The starting design is an antibody Fv, a pair of heavy and light variable domains, set against a bacterial CULT domain-containing protein.

Target: MVYRIEVAGAHRHTFANPHGLVFQIGCFSEATGCRGTGPASDDFTWFSGYEWQVGVCARCGIHLGWRFISHRTSFFGLIVDRLRDTSLHPSQQP

Starting design: VH: QVQLKESGPGILQPSQTLSLTCSFSGFSLTYADFGASWIRQPSGKGLEWLAHILYNDKKGYNPSLKSRLKISKDTSNNQVFLKITSVDTADTATYYCVQWENLYWGQGTSVTVSS VL: DIVLTQSPGSLAVSLGQRATISCRASESLLRRGFIMMHWYQQKPGQPPKLLIYRVSKRKSGIPDRFSGSGSRTDFTLTINPVEADDVATYYCQQPNEDSETFGAGTKLEIK

Numbering runs sequentially along each chain and follows no antibody scheme. All structures, and the outcomes judged from their interfaces, are computed rather than measured.

The target's P18–H19 loop sits between the two chains, meeting heavy W100 and L103 and light H38, P95 and E100. Heavy CDR-H1 lies against target F23, V54, V56, H63 and W66, while light CDR-L1 covers target T14 to A16 and V22. Heavy L103 and light L50, Y53 and K59 gather around target F44. Each design is built on the best so far, the incumbent, and compared with it.

What does light Y53R + light K59L do?

Prediction: The design ranks lower. In the incumbent, framework Y53 and CDR-L2 K59 both lie against target F44, and K59 forms a salt bridge with target D43. The mutant cannot be placed reliably, so losing the aromatic ring and the charge pair is only a plausible explanation.

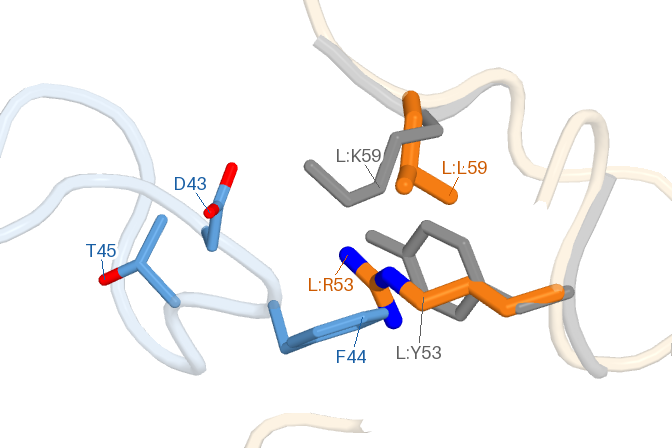
Light Y53R + light K59L, overlaid on the earlier pose near target D43, F44 and T45, with old side chains gray, new ones orange and target residues blue. Here and below, any dashes link polar atoms that lie close in one sampled model; the description keeps to bonds found in a majority of the models.

How does heavy A32P + light N96S fare?

Prediction: Predicted binding is reduced. The backbone of heavy A32 hydrogen-bonds to target H63, while light N96 only grazes target H19. Proline lacks an amide hydrogen and restricts the backbone, which might disturb CDR-H1, but no dependable pose shows this.

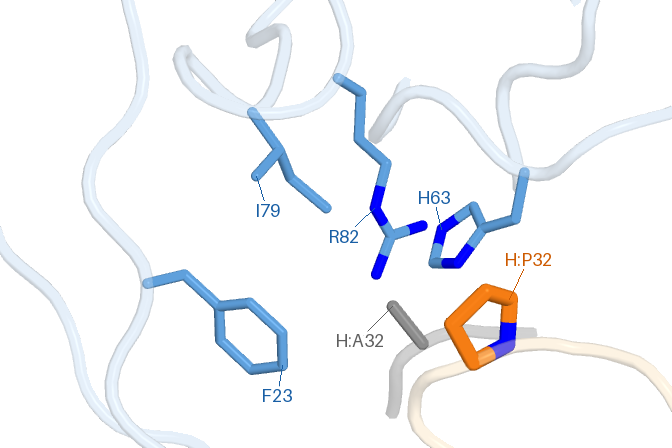
Heavy A32P beside target F23, H63, I79 and R82.

What follows from heavy D33A + heavy N102R + light E97F?

Prediction: This design ranks far higher and becomes the incumbent. In CDR-H3, N102 merely brushes target F44, whereas the longer R102 hydrogen-bonds to the target P39 backbone and rests against target W52. Heavy A33 keeps target F23 but gives up W66, and light F97 trades a faint touch on target L21 for no lasting contact. Heavy E101 gains a hydrogen bond to target W66, as does the light P95 backbone to target H19. Arginine's reach is a likely contributor, though the three mutations are not separated.

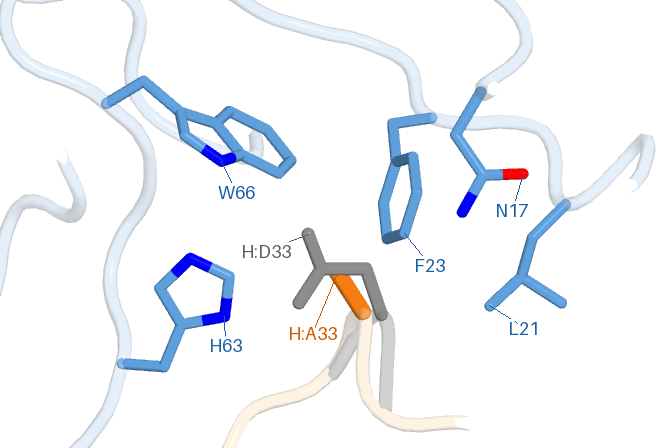
Heavy D33A among target N17, L21, F23, H63 and W66.

Where does heavy Y31G + light P95A rank?

Prediction: It ranks far lower. The heavy Y31 ring covers target V54, V56 and H63, while glycine hardly reaches H63. Light A95, in CDR-L3, still meets target H19 but loses the backbone hydrogen bond. Uncovering the two valines may cost more than new bonds near target D43 and F44 repay.

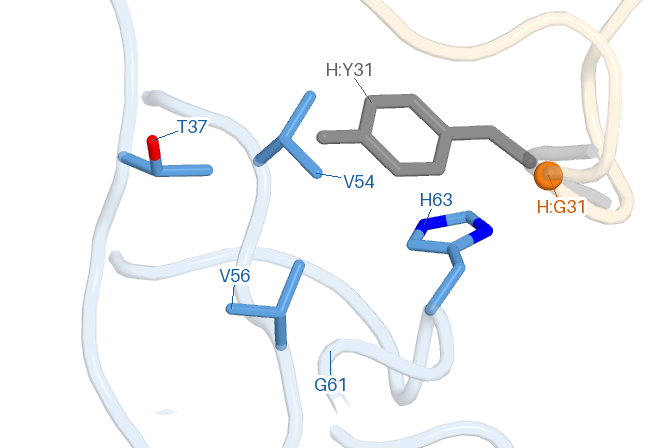
Heavy Y31G facing target V54, V56 and H63.

What is the effect of heavy Y31D + heavy R102K + light P95V?

Prediction: The set is predicted to be very harmful. Aspartate puts a charge where the ring meets the target valines, lysine lacks arginine's flat hydrogen-bonding head, and valine replaces the proline against target H19. The new arrangement is uncertain, so any of these could be responsible.

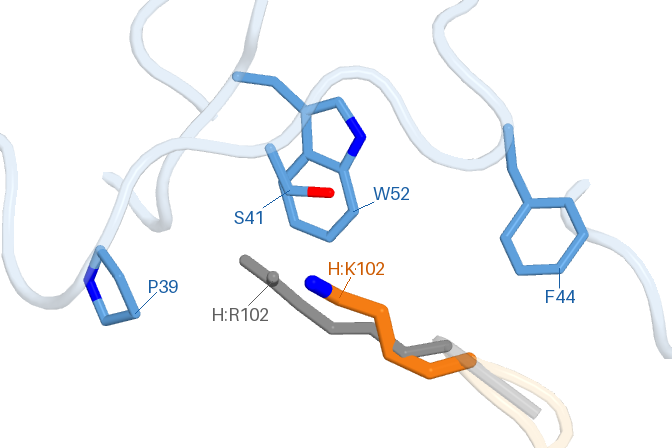
Heavy R102K near target P39, S41, F44 and W52.

How does heavy Y31A + heavy R102W + light F34M compare?

Prediction: Predicted binding is greatly reduced, and no trustworthy pose emerges. Two interface rings are removed: heavy Y31 from the valine patch, and light F34 from target T14, F15, A16 and V22. Tryptophan adds a ring at heavy 102 but may not reproduce arginine's bond to the target backbone.

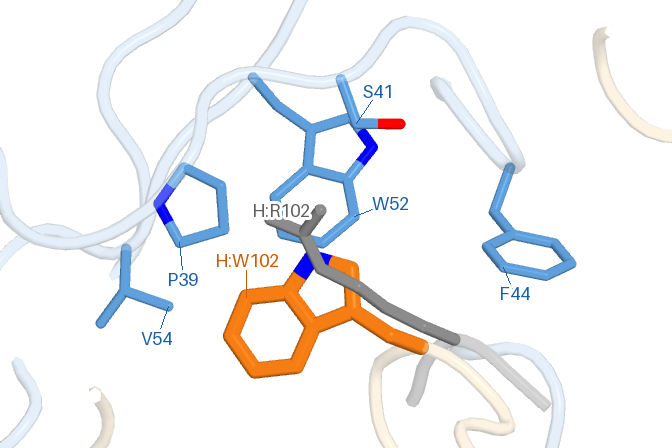
Heavy R102W with target P39, S41, F44, W52 and V54.

What happens with heavy F27A + heavy Y31M + heavy R102K?

Prediction: The design ranks much lower. Heavy A27 loses a marginal contact with target V54, and heavy M31 holds V54 and H63 but misses V56. Heavy K102 lies against target D43 and W52 without bonding to the P39 backbone. Keeping hydrophobicity at 31 and charge at 102 appears insufficient in this combination.

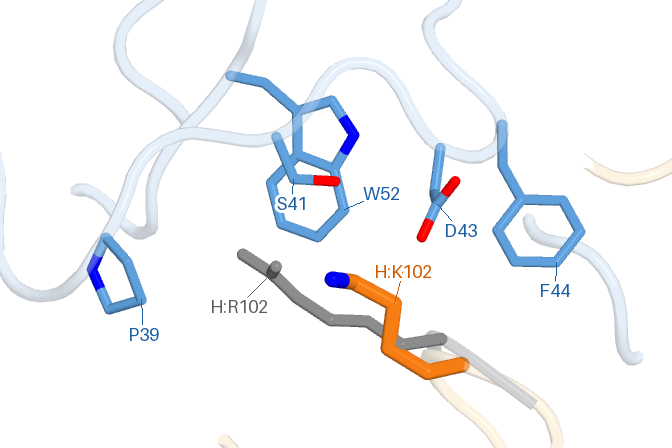
Heavy R102K alongside target P39, S41, D43, F44 and W52.

What about light M36Y + light H38I + light E100T?

Prediction: These mutations are predicted to be strongly harmful. In the incumbent, light M36 touches target P18 and G20, light H38 hydrogen-bonds to the P18 backbone, and light E100 meets target H19. An isoleucine side chain cannot make that bond, and tyrosine might crowd the loop, although the mutant's placement is unresolved.

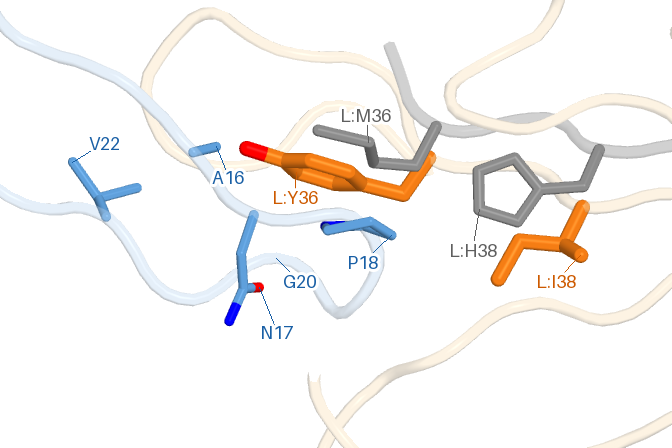
Light M36Y + light H38I around target A16, N17, P18, G20 and V22.

How does heavy S37W + light F34I + light S60N turn out?

Prediction: It falls far below the incumbent. Both serines make only glancing contacts, heavy S37 with target H19 and light S60 with target D42 and D43. Tryptophan may be too bulky beside H19, and isoleucine may cover less of the target strands than light F34 does. Without a reliable structure, both ideas are conjecture.

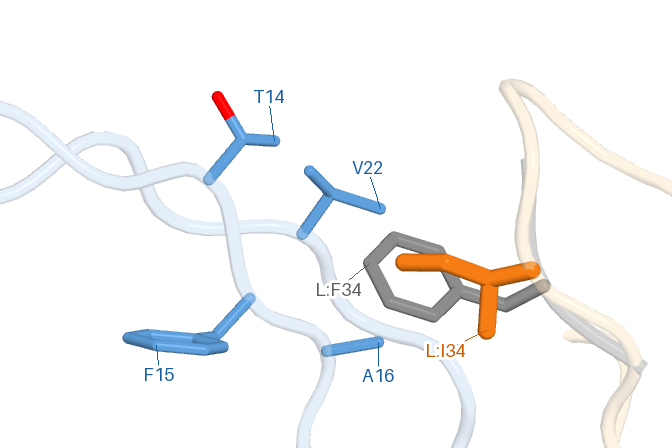
Light F34I opposite target T14, F15, A16 and V22.

What comes of heavy L103S + light S60T?

Prediction: Predicted binding is reduced. Light T60 gains hydrogen bonds to target D42 and D43, but heavy S103 keeps only target F44, where leucine also reaches P18. Target H19 loses its bond to light P95 and its contact with light E100. The added polar bonds seem not to offset a looser hold on this loop.

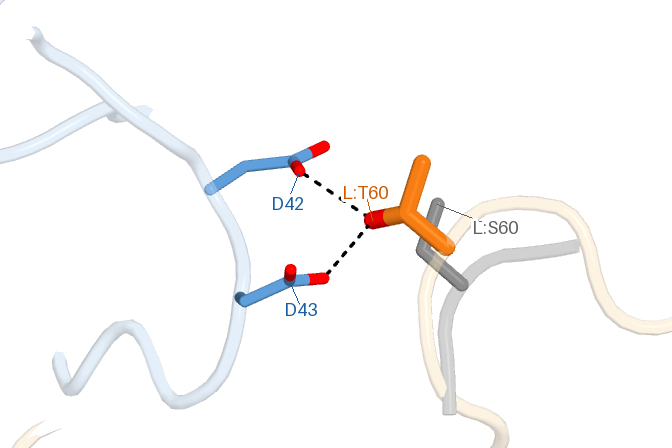
Light S60T next to target D42 and D43.

Where does heavy W100R + light M36T stand?

Prediction: It ranks far lower. Heavy R100 still touches target H19 but hydrogen-bonds to it through the backbone, and light T36 contacts target H19 and G20 instead of P18 and G20. Further away, heavy Y31 loses target V54 and H63, and heavy A32 loses its bond to H63. This suggests that changes at the central loop can unseat CDR-H1.

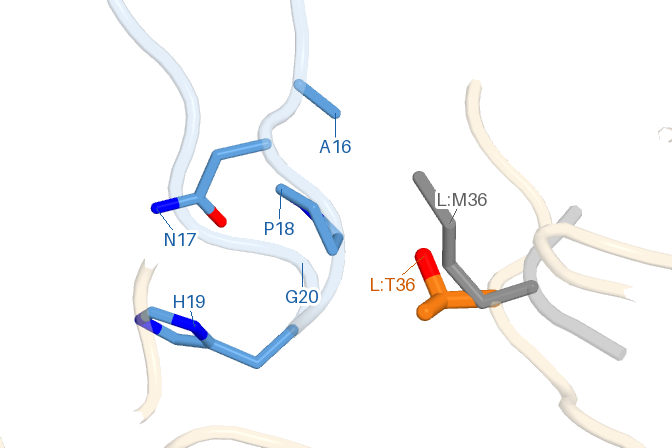
Light M36T by target A16, N17, P18, H19 and G20.

What does heavy A32M + heavy A33D change?

Prediction: Predicted binding is improved, and both mutations carry forward. Heavy M32 retains the backbone bond to target H63, while its longer side chain reaches target R82. Heavy D33, the starting residue restored, contacts target F23 and W66 and hydrogen-bonds to W66, a bond heavy E101 gives up. Heavy R102 adds a bond to target S41, though light P95 loses its bond to target H19. Fuller contact along CDR-H1 may explain the gain, but neither mutation is tested alone.

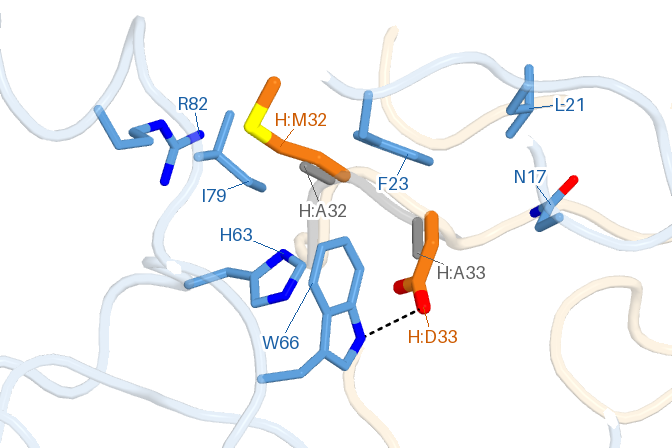
Heavy A32M + heavy A33D with target F23, H63, W66 and R82.

How does heavy S37R + heavy R102Y + heavy L103V perform?

Prediction: The combination is predicted to be very harmful. Heavy R37 gains a hydrogen bond to target H19, and heavy Y102 keeps the target P39 backbone bond while spreading over S41, W52 and V54. However, the bond to S41 disappears, heavy V103 misses target P18, and heavy Y31 and M32 both lose target H63. New local contacts may come at the expense of the wider fit.

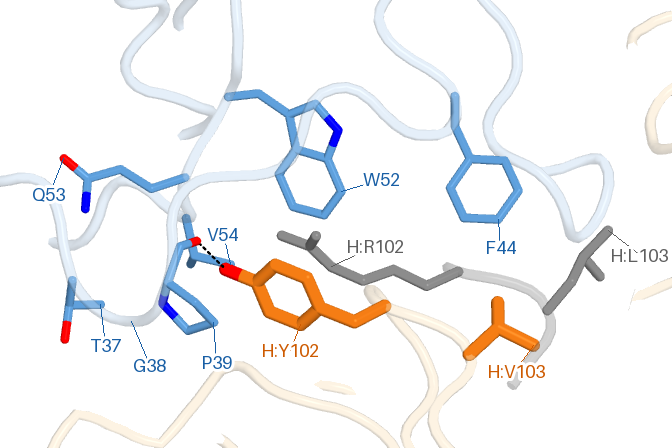
Heavy R102Y + heavy L103V near target P39, F44, W52 and V54.

What results from heavy F27Y + heavy Y104R?

Prediction: The pair is predicted to be helpful and joins the incumbent. In CDR-H1, Y27 settles against target V54, which phenylalanine only skims. Heavy 104 has no stable target contact before or after, but nearby R102 gains packing and a hydrogen bond to the backbone at target S41. Better cover of V54 or an indirect adjustment of CDR-H3 could account for the result.

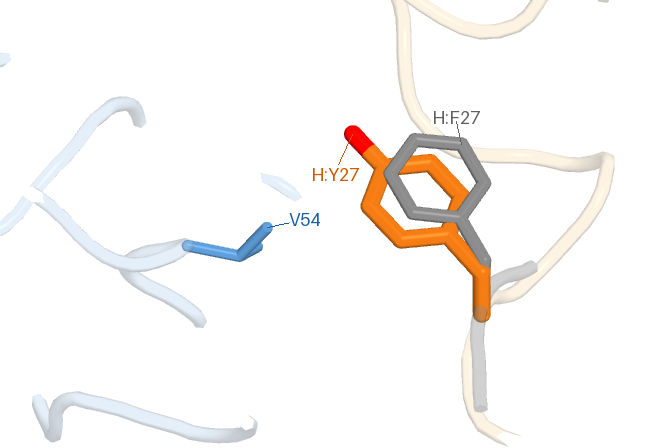
Heavy F27Y beside target V54.

How does heavy R102N + light P95M measure up?

Prediction: Predicted binding is sharply reduced. Heavy R102 now hydrogen-bonds to the backbone at target S41 and W52 and rests on both, while light P95 lies against target H19. Asparagine is probably too short to do the same, and methionine lacks proline's rigidity, but the mutant complex is too uncertain to check.

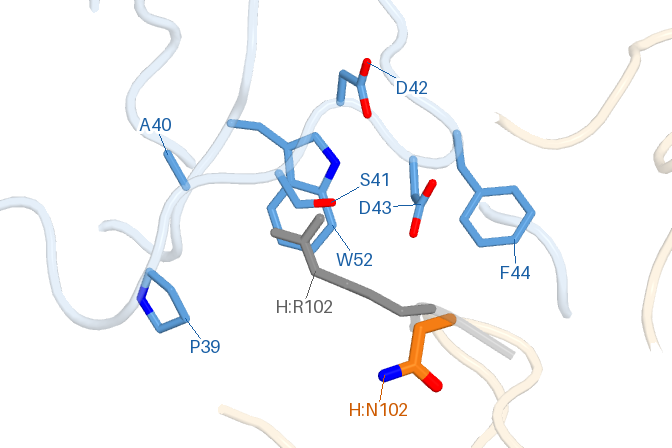
Heavy R102N with target P39 through F44 and W52.

What is the outcome of heavy Y31F + heavy W100R?

Prediction: The design ranks far lower. Heavy F31 keeps target V54, V56 and H63, and heavy R100 still bonds to target H19 but loses L21. Hydrogen bonds from heavy D33 to target W66 and from heavy R102 to the target S41 backbone also vanish. These modest changes only partly explain the drop. Both designs containing W100R fare badly, which casts suspicion on it without isolating it.

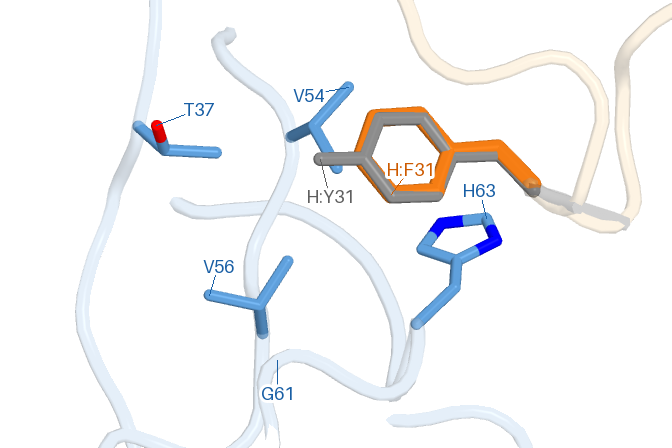
Heavy Y31F against target V54, V56 and H63.

The best design overall carries heavy F27Y + heavy A32M + heavy N102R + heavy Y104R + light E97F. It ranks far higher than the start, and its interface is predicted with confidence.

Final design: VH: QVQLKESGPGILQPSQTLSLTCSFSGYSLTYMDFGASWIRQPSGKGLEWLAHILYNDKKGYNPSLKSRLKISKDTSNNQVFLKITSVDTADTATYYCVQWERLRWGQGTSVTVSS VL: DIVLTQSPGSLAVSLGQRATISCRASESLLRRGFIMMHWYQQKPGQPPKLLIYRVSKRKSGIPDRFSGSGSRTDFTLTINPVEADDVATYYCQQPNFDSETFGAGTKLEIK

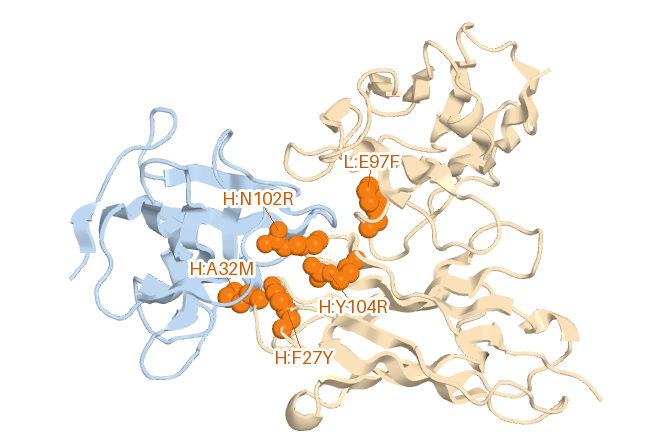
The whole final complex, with the target pale blue, the binder pale orange and side chains that differ from the start as orange spheres.

Against this target, the predictions favor a binder that holds several patches at once, although preferences at single positions are inferred from grouped mutations. Around target P18 and H19, they favor aromatic heavy W100, nonpolar heavy L103, light M36 and light P95, and a hydrogen bond from light H38. The target strands suit rings, with tyrosines at heavy 27 and 31 on the valine patch and light F34 over F15, A16 and V22.

The predictions also favor a long nonpolar side chain at heavy 32 that leaves its backbone free to bond target H63, paired with an acceptor such as aspartate at heavy 33 for target W66. Arginine at heavy 102 supplies the reach and donors for target S41 and W52, while aromatic light Y53 and positive light K59 serve target F44 and D43.

They disfavor shrinking heavy 31 or 103, replacing heavy W100 or R102, putting proline at heavy 32, and adding bulk at heavy 37. Extra hydrogen bonds are not expected to pay when the existing hold on target P18, H19 or H63 is broadly loosened to make them.